# A Nanobody Interface with Enterococcus Signal Peptidase I

The target is signal peptidase I from Enterococcus: MKQNNLNQQTADLGKEQAVDSKFASTPESKKKKVKKRLILILAFLGLATLGFFHTRYIIHPVSGSSMEPTIHDGAQVVIEKTQKVQRYSVVAFSVSKEPGMFVKRIVGIPGDSILVQKQTLILDLGGKGTFQSTLRLELSESIAAELAGKTRIPPNCYFMLGDNTDVSQDSRRFGYVKKTQIEGVLKSIFP

The starting nanobody, numbered sequentially rather than by an antibody scheme, is: QVQLQESGGGLVQPGGSLRLSCAASGSFIIGDVVGWYRQAPGKQREPVAISFPRGFTAYAEPVKGRFTISRDNAQNKVYLQMNSLKPEDTAVYYCWLNSARESSLSWGQGTQVTVSS

Predicted structure:
Amino acid sequence: MKQNNLNQQTADLGKEQAVDSKFASTPESKKKKVKKRLILILAFLGLATLGFFHTRYIIHPVSGSSMEPTIHDGAQVVIEKTQKVQRYSVVAFSVSKEPGMFVKRIVGIPGDSILVQKQTLILDLGGKGTFQSTLRLELSESIAAELAGKTRIPPNCYFMLGDNTDVSQDSRRFGYVKKTQIEGVLKSIFP
Amino acid sequence: QVQLQESGGGLVQPGGSLRLSCAASGSFIIGDVVGWYRQAPGKQREPVAISFPRGFTAYAEPVKGRFTISRDNAQNKVYLQMNSLKPEDTAVYYCWLNSARESSLSWGQGTQVTVSS
């Protein structure tokens, strides 16, 4: 009978479509939901990681040649946010009345013995007051007057020097950098 | 972690010469402050010579004009040429390095220099 064949064919098609369309939890539908949630979790973890990195590190371009050959003009530096510094550490810091961030080397630490003769700072590299090994630096007139008669670097004060001493603006011109002004220490240079 | 190995120490007569060598491994030394310390028996370790990255140098007063520090950044080596040696130069000589990239201080094991007739 013609109508029975049509009803059976329609029932079979409806059954197949109902099975395929009825089950929202097919393997492909579940994989798509899980994949979407994994993407959101990875995005959240990525943002959390970027936020954590931002709290510990500073990435900053270096402009000028004051730290040649250690840091070339236009290089990027990674600065670890810390005030744990040592003699000869390369540090980032701020200077009052100067815009931006400076990157220089610590050559004088708290308690180091010093002597000022006219505009020459004589820094005792041993730090013990023997002056058997010295670094001789020419100071600006104002800094030489400020340091005249002093015999030691004060607590929490650091003397900064650029590696390219001929062009660097550093503690010879702006005096001591306090520990609270130190933003962090050099961790990486690229390129 | 930078590792340092000294060589070139030994026994020499007064007025003689020695060249100390320090090989660095684990990092390159360009951009680092490098130098030599010495420790005589019964004395504290004292600075001898320091080389800054741009070739600016400083010397202990007793060795000025007799000792010359140099560096070879390509071979990762630091040298101390010691001329006109005196008995008071007798000490263990230590290479040291302050790494700019790691903000850390490294010491070698030391090499004995003995100046006697």
């Amino acid at each position: 009978m013609k109508q029975n064949n049509l009803n059976q064919q329609t029932a079979d098609l409806g059954k197949e479509q109902a099975v395929d369309s009825k089950f929202a939890s097919t393997p492909e539908s579940k994989k798509k939901k899980v994949k979407k949630r994994l993407i959101l979790i990875l995005a959240f973890l990525g943002l959390a990681t970027l936020g954590f990195f931002h709290t510990r590190y500073i990435i900053h371009p270096v402009s000028g040649s004051s730290m040649e050959p250690t840091i070339h003009d236009g290089a990027q530096v990674v600065i670890e946010k810390t005030q744990k510094v040592q003699r000869y550490s390369v540090v980032a810091f701020s200077v009052s009345k100067e815009p931006g961030m400076f990157v220089k080397r610590i050559v004088g630490i708290p308690g180091d013995s010093i002597l000022v003769q006219k505009q020459t700072l004589i820094l005792d590299l041993g730090g013990k007051g023997t002056f058997q090994s010295t670094l001789r630096l020419e100071l600006s007139e104002s800094i030489a007057a400020e340091l005249a008669g002093k015999t030691r670097i004060p607590p929490n004060c650091y003397f900064m020097l650029g590696d390219n001493t001929d062009v660097s603006q550093d503690s010879r011109r702006f005096g001591y950098v306090k520990k609270t002004q130190i933003e962090g220490v050099l961790k990486s240079i690229f390129p | 972690q930078v590792q340092l190995q000294e060589s070139g120490g030994g026994l020499v007569q007064p007025g003689g010469s020695l060249r100390l060598s320090c090989a660095a491994s684990g990092s390159f030394i360009i951009g680092d402050v490098v130098g030599w310390y010495r420790q005589a028996p019964g004395k504290q370790r004292e600075p001898v010579a320091i080389s800054f990255p741009r070739g600016f140098t400083a010397y202990a007063e007793p060795v000025k004009g007799r000792f010359t520090i140099s560096r070879d950044n390509a071979q990762n080596k630091v040298y101390l040429q010691m001329n006109s040696l005196k008995p008071e130069d007798t000490a263990v000589y230590y290479c040291w390095l302050n790494s700019a990239r790691e903000s850390s201080l490294s010491w070698g094991q030391g090499t004995q220099v003995t100046v006697s007739s």

All structures and binding effects described here are computed rather than measured, and they may be mistaken.

## The binder loops around target P69, Y88 and R105

In round 1, V33→T + I50→L + R54→T + N98→Y makes the predicted interaction far weaker than that of the starting design, which remains the current lead. In the lead, V33 rests against target Y88 and R105, I50 against L125, and R54 hydrogen-bonds to N164. Binder N98 lies against target Y88 and bonds to the backbone of R87. The variant cannot be placed reliably on the target, and no single mutation can be blamed.

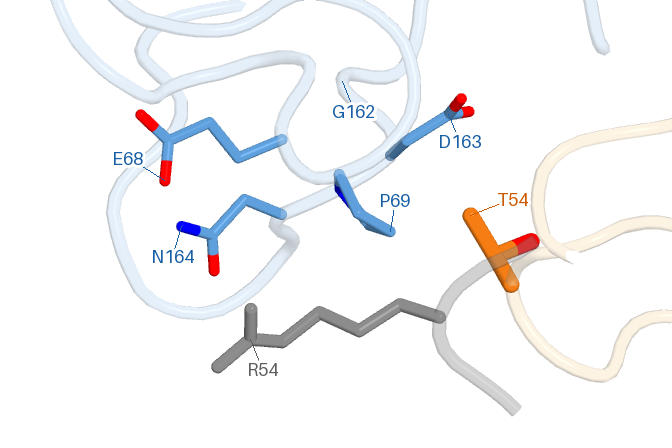
R54→T beside target P69, D163 and N164, with the old side chain in gray, the new one in orange and target residues in blue. The close-ups each come from a single predicted structure, whose polar contacts are dashed; only those that persist from model to model count as bonds in the text.

If the binder is given G31→D + Y59→R in round 2, it will likely bind much worse. Binder G31 hydrogen-bonds through its backbone to target R105, while Y59 only grazes the Q132–T134 stretch. Either new charge might be poorly accommodated, but the predicted pose is too uncertain to tell.

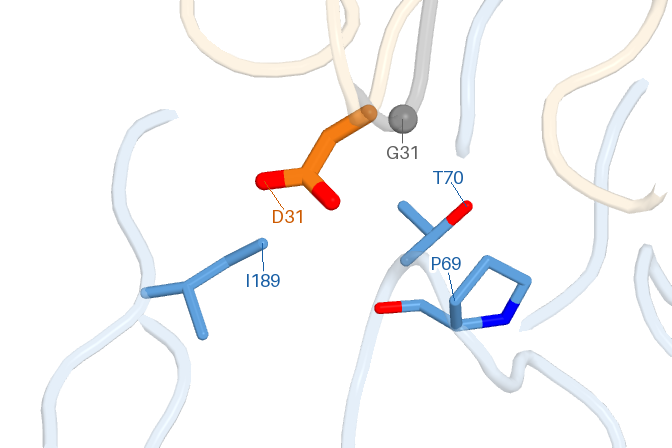
G31→D near target P69, T70 and I189.

Introduced in round 3, G31→R + P53→F + A100→P + L105→F is a large setback for predicted binding. Binder P53 normally sits against target P69 and D163, whereas A100 and L105 make only marginal contact. Larger side chains at 31 and 53 may crowd the target, and the proline changes may reshape the loops, although no dependable pose emerges to test either idea.

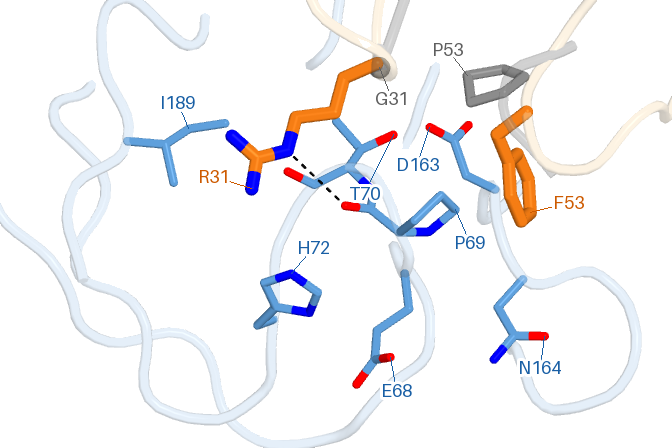
P53→F and G31→R among target P69, T70, D163 and neighboring residues.

Round 4 produces the I30→E variant, which is expected to associate far less readily than the current lead. Binder I30 covers the ring of target P69, and with glutamate there the binding mode becomes uncertain. Since this mutation stands alone, a reasonable inference is that the proline surface needs a nonpolar partner and poorly tolerates a carboxylate.

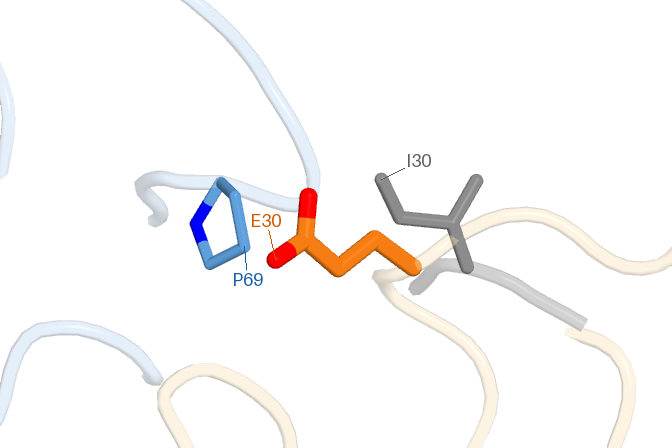
I30→E next to target P69.

For R54→Y in round 5, predicted binding deteriorates. The tyrosine lies against target L161, D163 and T165, but gives up the arginine's hydrogen bond to N164. Binder F52 gains contact with target L125, while binder P53 comes away from P69. The ring appears to shift CDR2 without a net benefit.

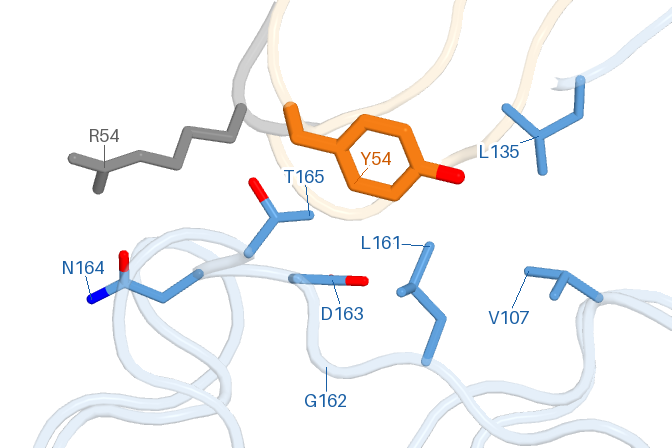
R54→Y beside target L161, D163, N164 and T165.

In round 6, it seems that the G31→E + V33→H + P53→R + R101→Y variant binds much less strongly than the lead in the prediction. Three small binder residues facing target P69, Y88 and R105 become larger and more polar, which may disrupt their fit. Binder R101 has little contact to lose. With no trustworthy pose, the individual effects remain unresolved.

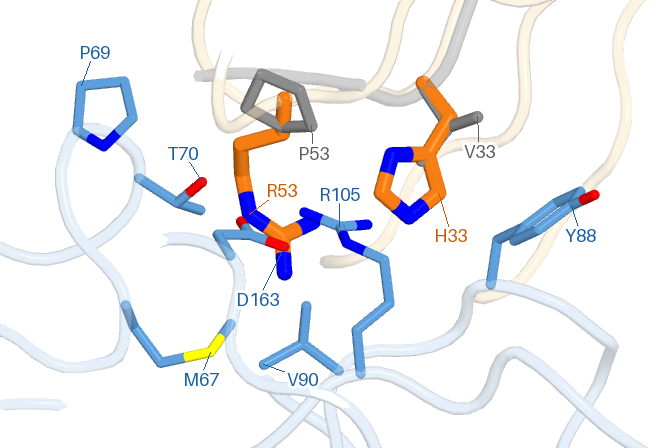
P53→R and V33→H, laid onto the earlier design's pose, near target P69, Y88, R105 and D163.

## Target strand L186–I189 and the surrounding contacts

In round 7, R101→L makes the predicted interaction far stronger, and this variant becomes the current lead. The arginine only brushes target L186 and K187, whereas leucine settles along L186, K187, S188 and I189. It probably suits the strand because it buries nonpolar surface and removes a positive charge near the target's lysine.

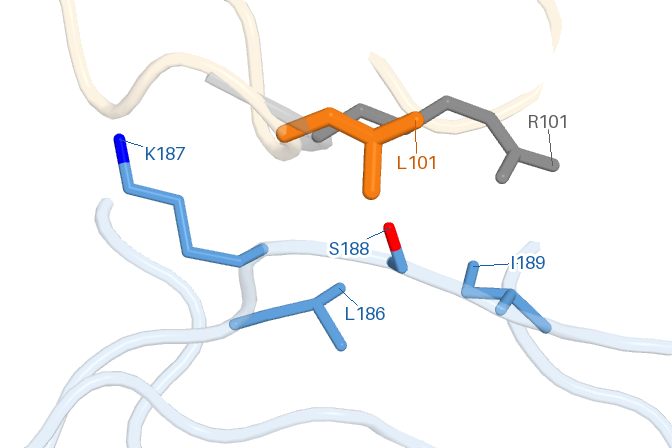
R101→L along target L186, K187, S188 and I189.

Given F52→L + Y59→F + L101→R + L105→A in round 8, the binder will likely bind much worse. The restored arginine keeps only target K187 from the leucine's contacts. Binder L52 loses the phenylalanine's close fit against target Y88 and L135, and binder N98 loses its bond to the R87 backbone. Positions 59 and 105 stay peripheral. Undoing the previous gain plausibly explains much of the decline, and the missing ring at 52 may add to it.

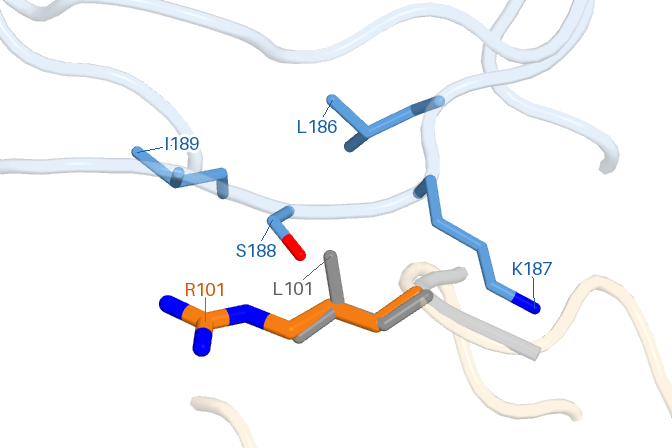
L101→R against the target's L186–I189 strand.

The round 9 mutation, E102→R, is a setback for modelled binding. The glutamate has no persistent target contact, and the arginine only skims target L186. Elsewhere, binder R54 loses contact with target P69. These changes explain little, though a positive charge near target K187 may be unfavorable.

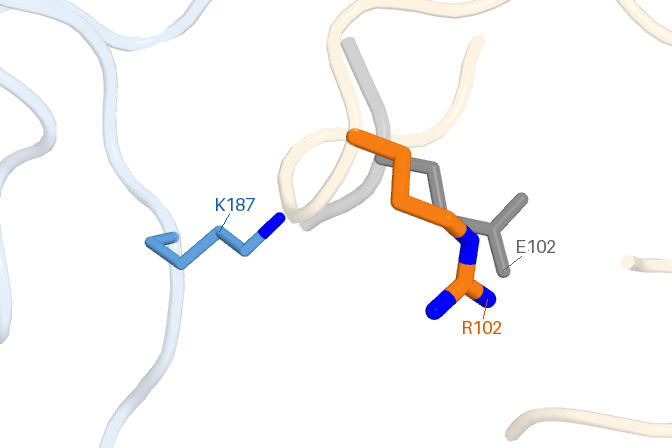
E102→R near target K187.

## The target's P69 loop and Q86–S89 segment

Round 10 yields the G31→W + F56→D variant, predicted to associate far less readily than the current lead. It places a large ring at the binder residue that bonds to target R105, and replaces the phenylalanine covering target L135 with a charge. Aspartate is a poor chemical match for leucine, but the variant has no well-defined pose and either mutation could be responsible.

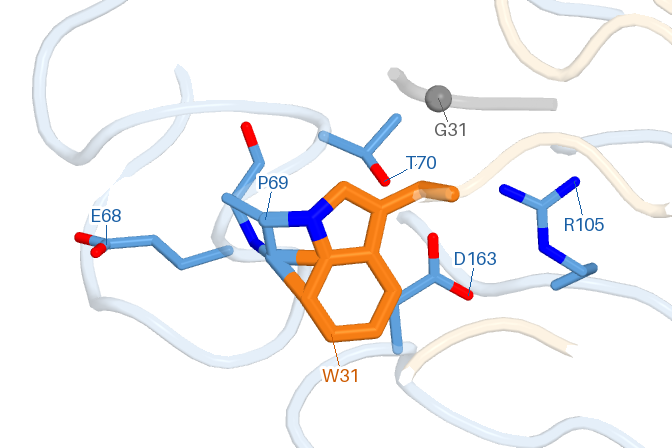
G31→W near target P69, T70, R105 and D163.

With R54→G + N98→F in round 11, predicted binding improves, and both mutations pass into the new lead. Binder F98 gives up the hydrogen bond to the target's R87 backbone but spreads across Q86, Y88 and S89. Binder G54 loses the bond to target N164 and retains only faint contact with P69 and D163. The broader aromatic contact is a plausible source of the gain, although glycine may also ease the CDR2 turn.

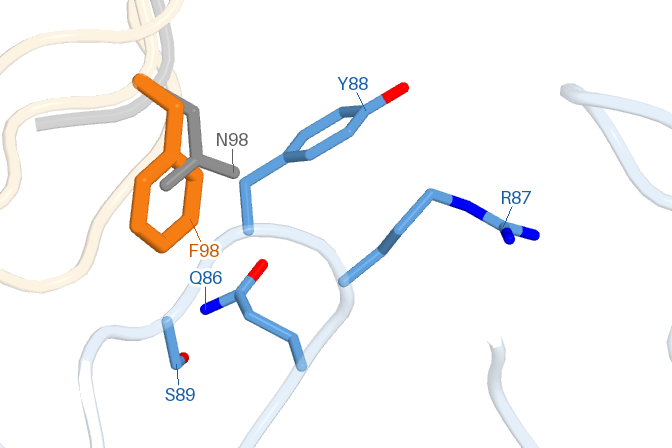
N98→F beside target Q86, R87, Y88 and S89.

In round 12, the I30→V variant seems to bind about as strongly as the current lead in the prediction, and it is not retained. Valine still covers target P69. Together with the glutamate result, this suggests that nonpolar character matters more here than the extra carbon of isoleucine.

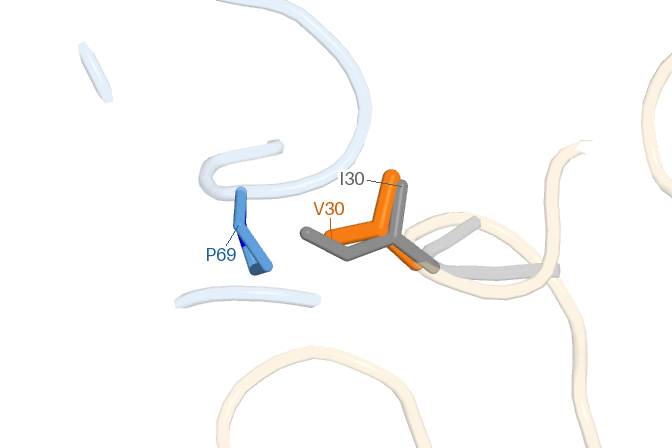
I30→V against target P69.

In round 13, G31→S makes the predicted interaction neither stronger nor weaker, so glycine stays. Serine preserves the backbone bond to target R105 and adds contact with T70. Binder A100 gains contact with target V90, while binder S103 loses its hydrogen bond to S89. These changes may offset each other, and they show that glycine is not essential to the modelled pose.

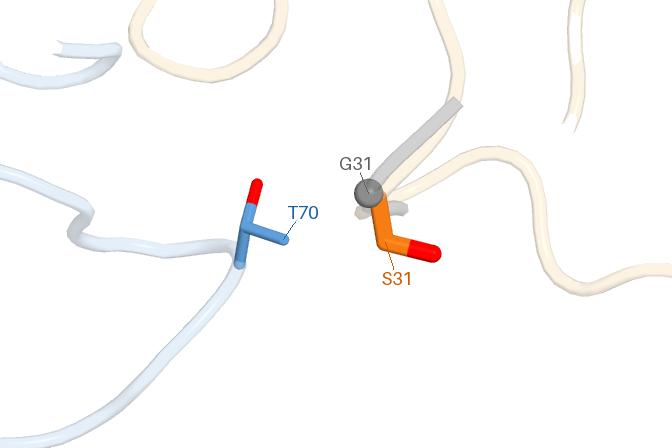
G31→S next to target T70.

If the binder receives G31→Y + G54→Y in round 14, it will likely bind worse. Binder Y31 keeps the backbone bond to target R105 and reaches T70 and I189, so a large residue here need not abolish the pose. Binder Y54 contacts target P69 and D163 and hydrogen-bonds to N164. Binder I50 also gains target L125, and binder K64 moves away from the like charge of target R136. The bond from binder S103 to target S89 is lost, but it is also lost in the neutral round 13, so the contacts do not readily explain the decline.

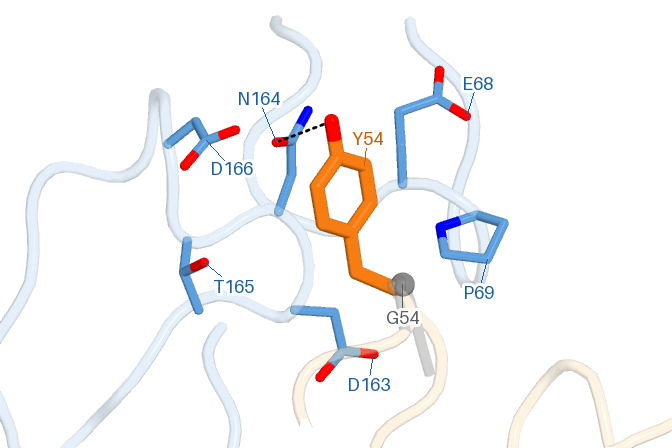
G54→Y beside target P69, D163, N164 and T165.

## The target surfaces around L135 and S89, and the interface rim

Introduced in round 15, F56→L + A58→V + A100→V + S103→N is an improvement for predicted binding, and all four mutations are carried forward. Binder L56 keeps target L135 while releasing L137, and V58 turns a glancing contact into a close fit against target L125 and S133–L135. In CDR3, V100 meets target V90. Binder N103 preserves the bonds to target Q86 and S89, adds one to the K84 backbone and rests against V185.

Binder I50 exchanges target Y88 for L125, and binder F52 loses V107 and L135. The valines probably fill space that alanine leaves empty, and asparagine reaches farther than serine, but none of these contributions is isolated.

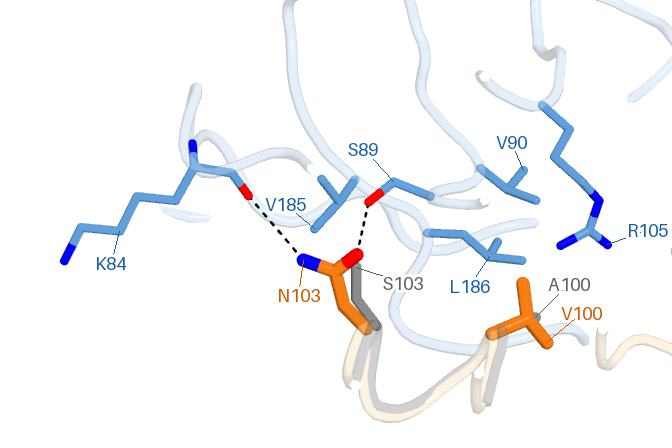
S103→N and A100→V near target K84, S89, V90 and V185.

Round 16 gives the G54→Y + W96→Y + F98→Y + L101→Q variant, expected to associate less readily than the current lead. Binder Y96 and Y98 preserve the contacts around target Y88, Y54 bonds to target N164, and V100 shifts from target V90 to L186. Binder Q101, however, abandons target L186, S188 and I189 and only grazes K187. That loss is a likely cause, given round 7, although tyrosine at 54 also accompanies the declines in rounds 5 and 14.

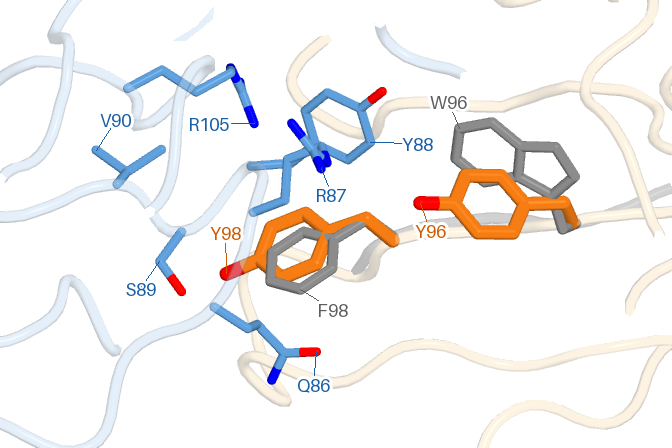
F98→Y and W96→Y near target Q86, Y88, S89 and R105.

For I29→S + I30→V + S99→A + L105→E in round 17, predicted binding persists essentially unchanged, and the lead is kept. Binder positions 29 and 99 have no lasting target contact before or after, V30 maintains contact with target P69, and E105 loses only a faint touch on target Q86. Binder I50 slips off target L125 without evident cost. Apart from the conservative change at 30, these mutations lie outside the main contact surface, which probably explains their tolerance.

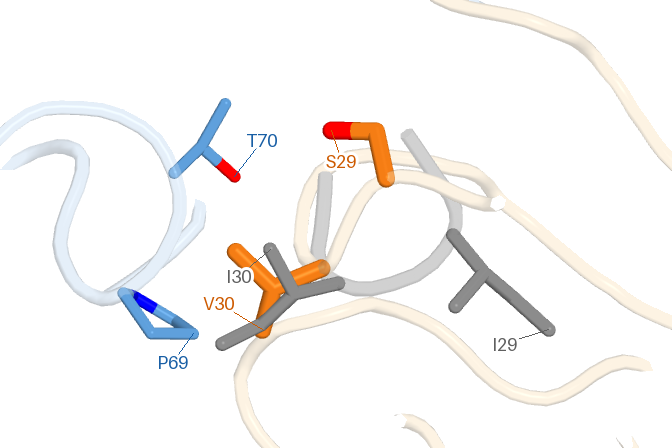
I30→V and I29→S near target P69 and T70.

## What the target asks of a binder

The best design is the round 15 lead, which carries R54→G + F56→L + A58→V + N98→F + A100→V + R101→L + S103→N. Its modelled interface is confident, and it is predicted to bind far better than the starting nanobody.

Its sequence is: QVQLQESGGGLVQPGGSLRLSCAASGSFIIGDVVGWYRQAPGKQREPVAISFPGGLTVYAEPVKGRFTISRDNAQNKVYLQMNSLKPEDTAVYYCWLFSVLENSLSWGQGTQVTVSS

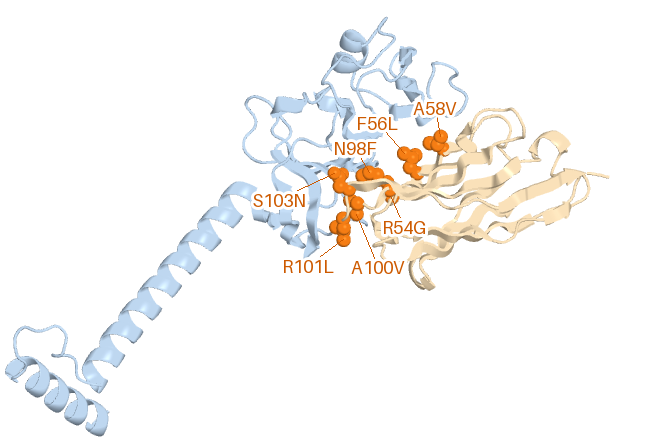
The whole final complex, with the target in pale blue, the binder in pale orange and side chains that differ from the start as orange spheres.

The predictions favor a largely nonpolar interface anchored by hydrogen bonds. The clearest preferences are for leucine at binder position 101, along target L186–I189, and for isoleucine or valine at 30, over target P69. Around target Y88, the best design places the aromatic F52, W96 and F98 together with the small V33, while binder P53 sits against target P69, R105 and D163.

With support only from combined mutations, the predictions also favor L56 and V58 against the target's L125 and L135 surface, V100 against target V90, and glycine at 54. Polar anchoring comes from binder N103 to target K84, Q86 and S89, from the backbone of glycine or serine at 31 to target R105, and from the framework E61 backbone to target Q132.

The predictions disfavor glutamate at 30, tyrosine at 54, arginine at 102, and arginine or glutamine in place of L101. Charged or bulky replacements at 31, 33 and 53, and aspartate at 56, warrant caution, though they appear only alongside other mutations. Throughout, added contacts alone are a poor guide, and the firmest predicted gain comes from matching a nonpolar side chain to nonpolar target surface.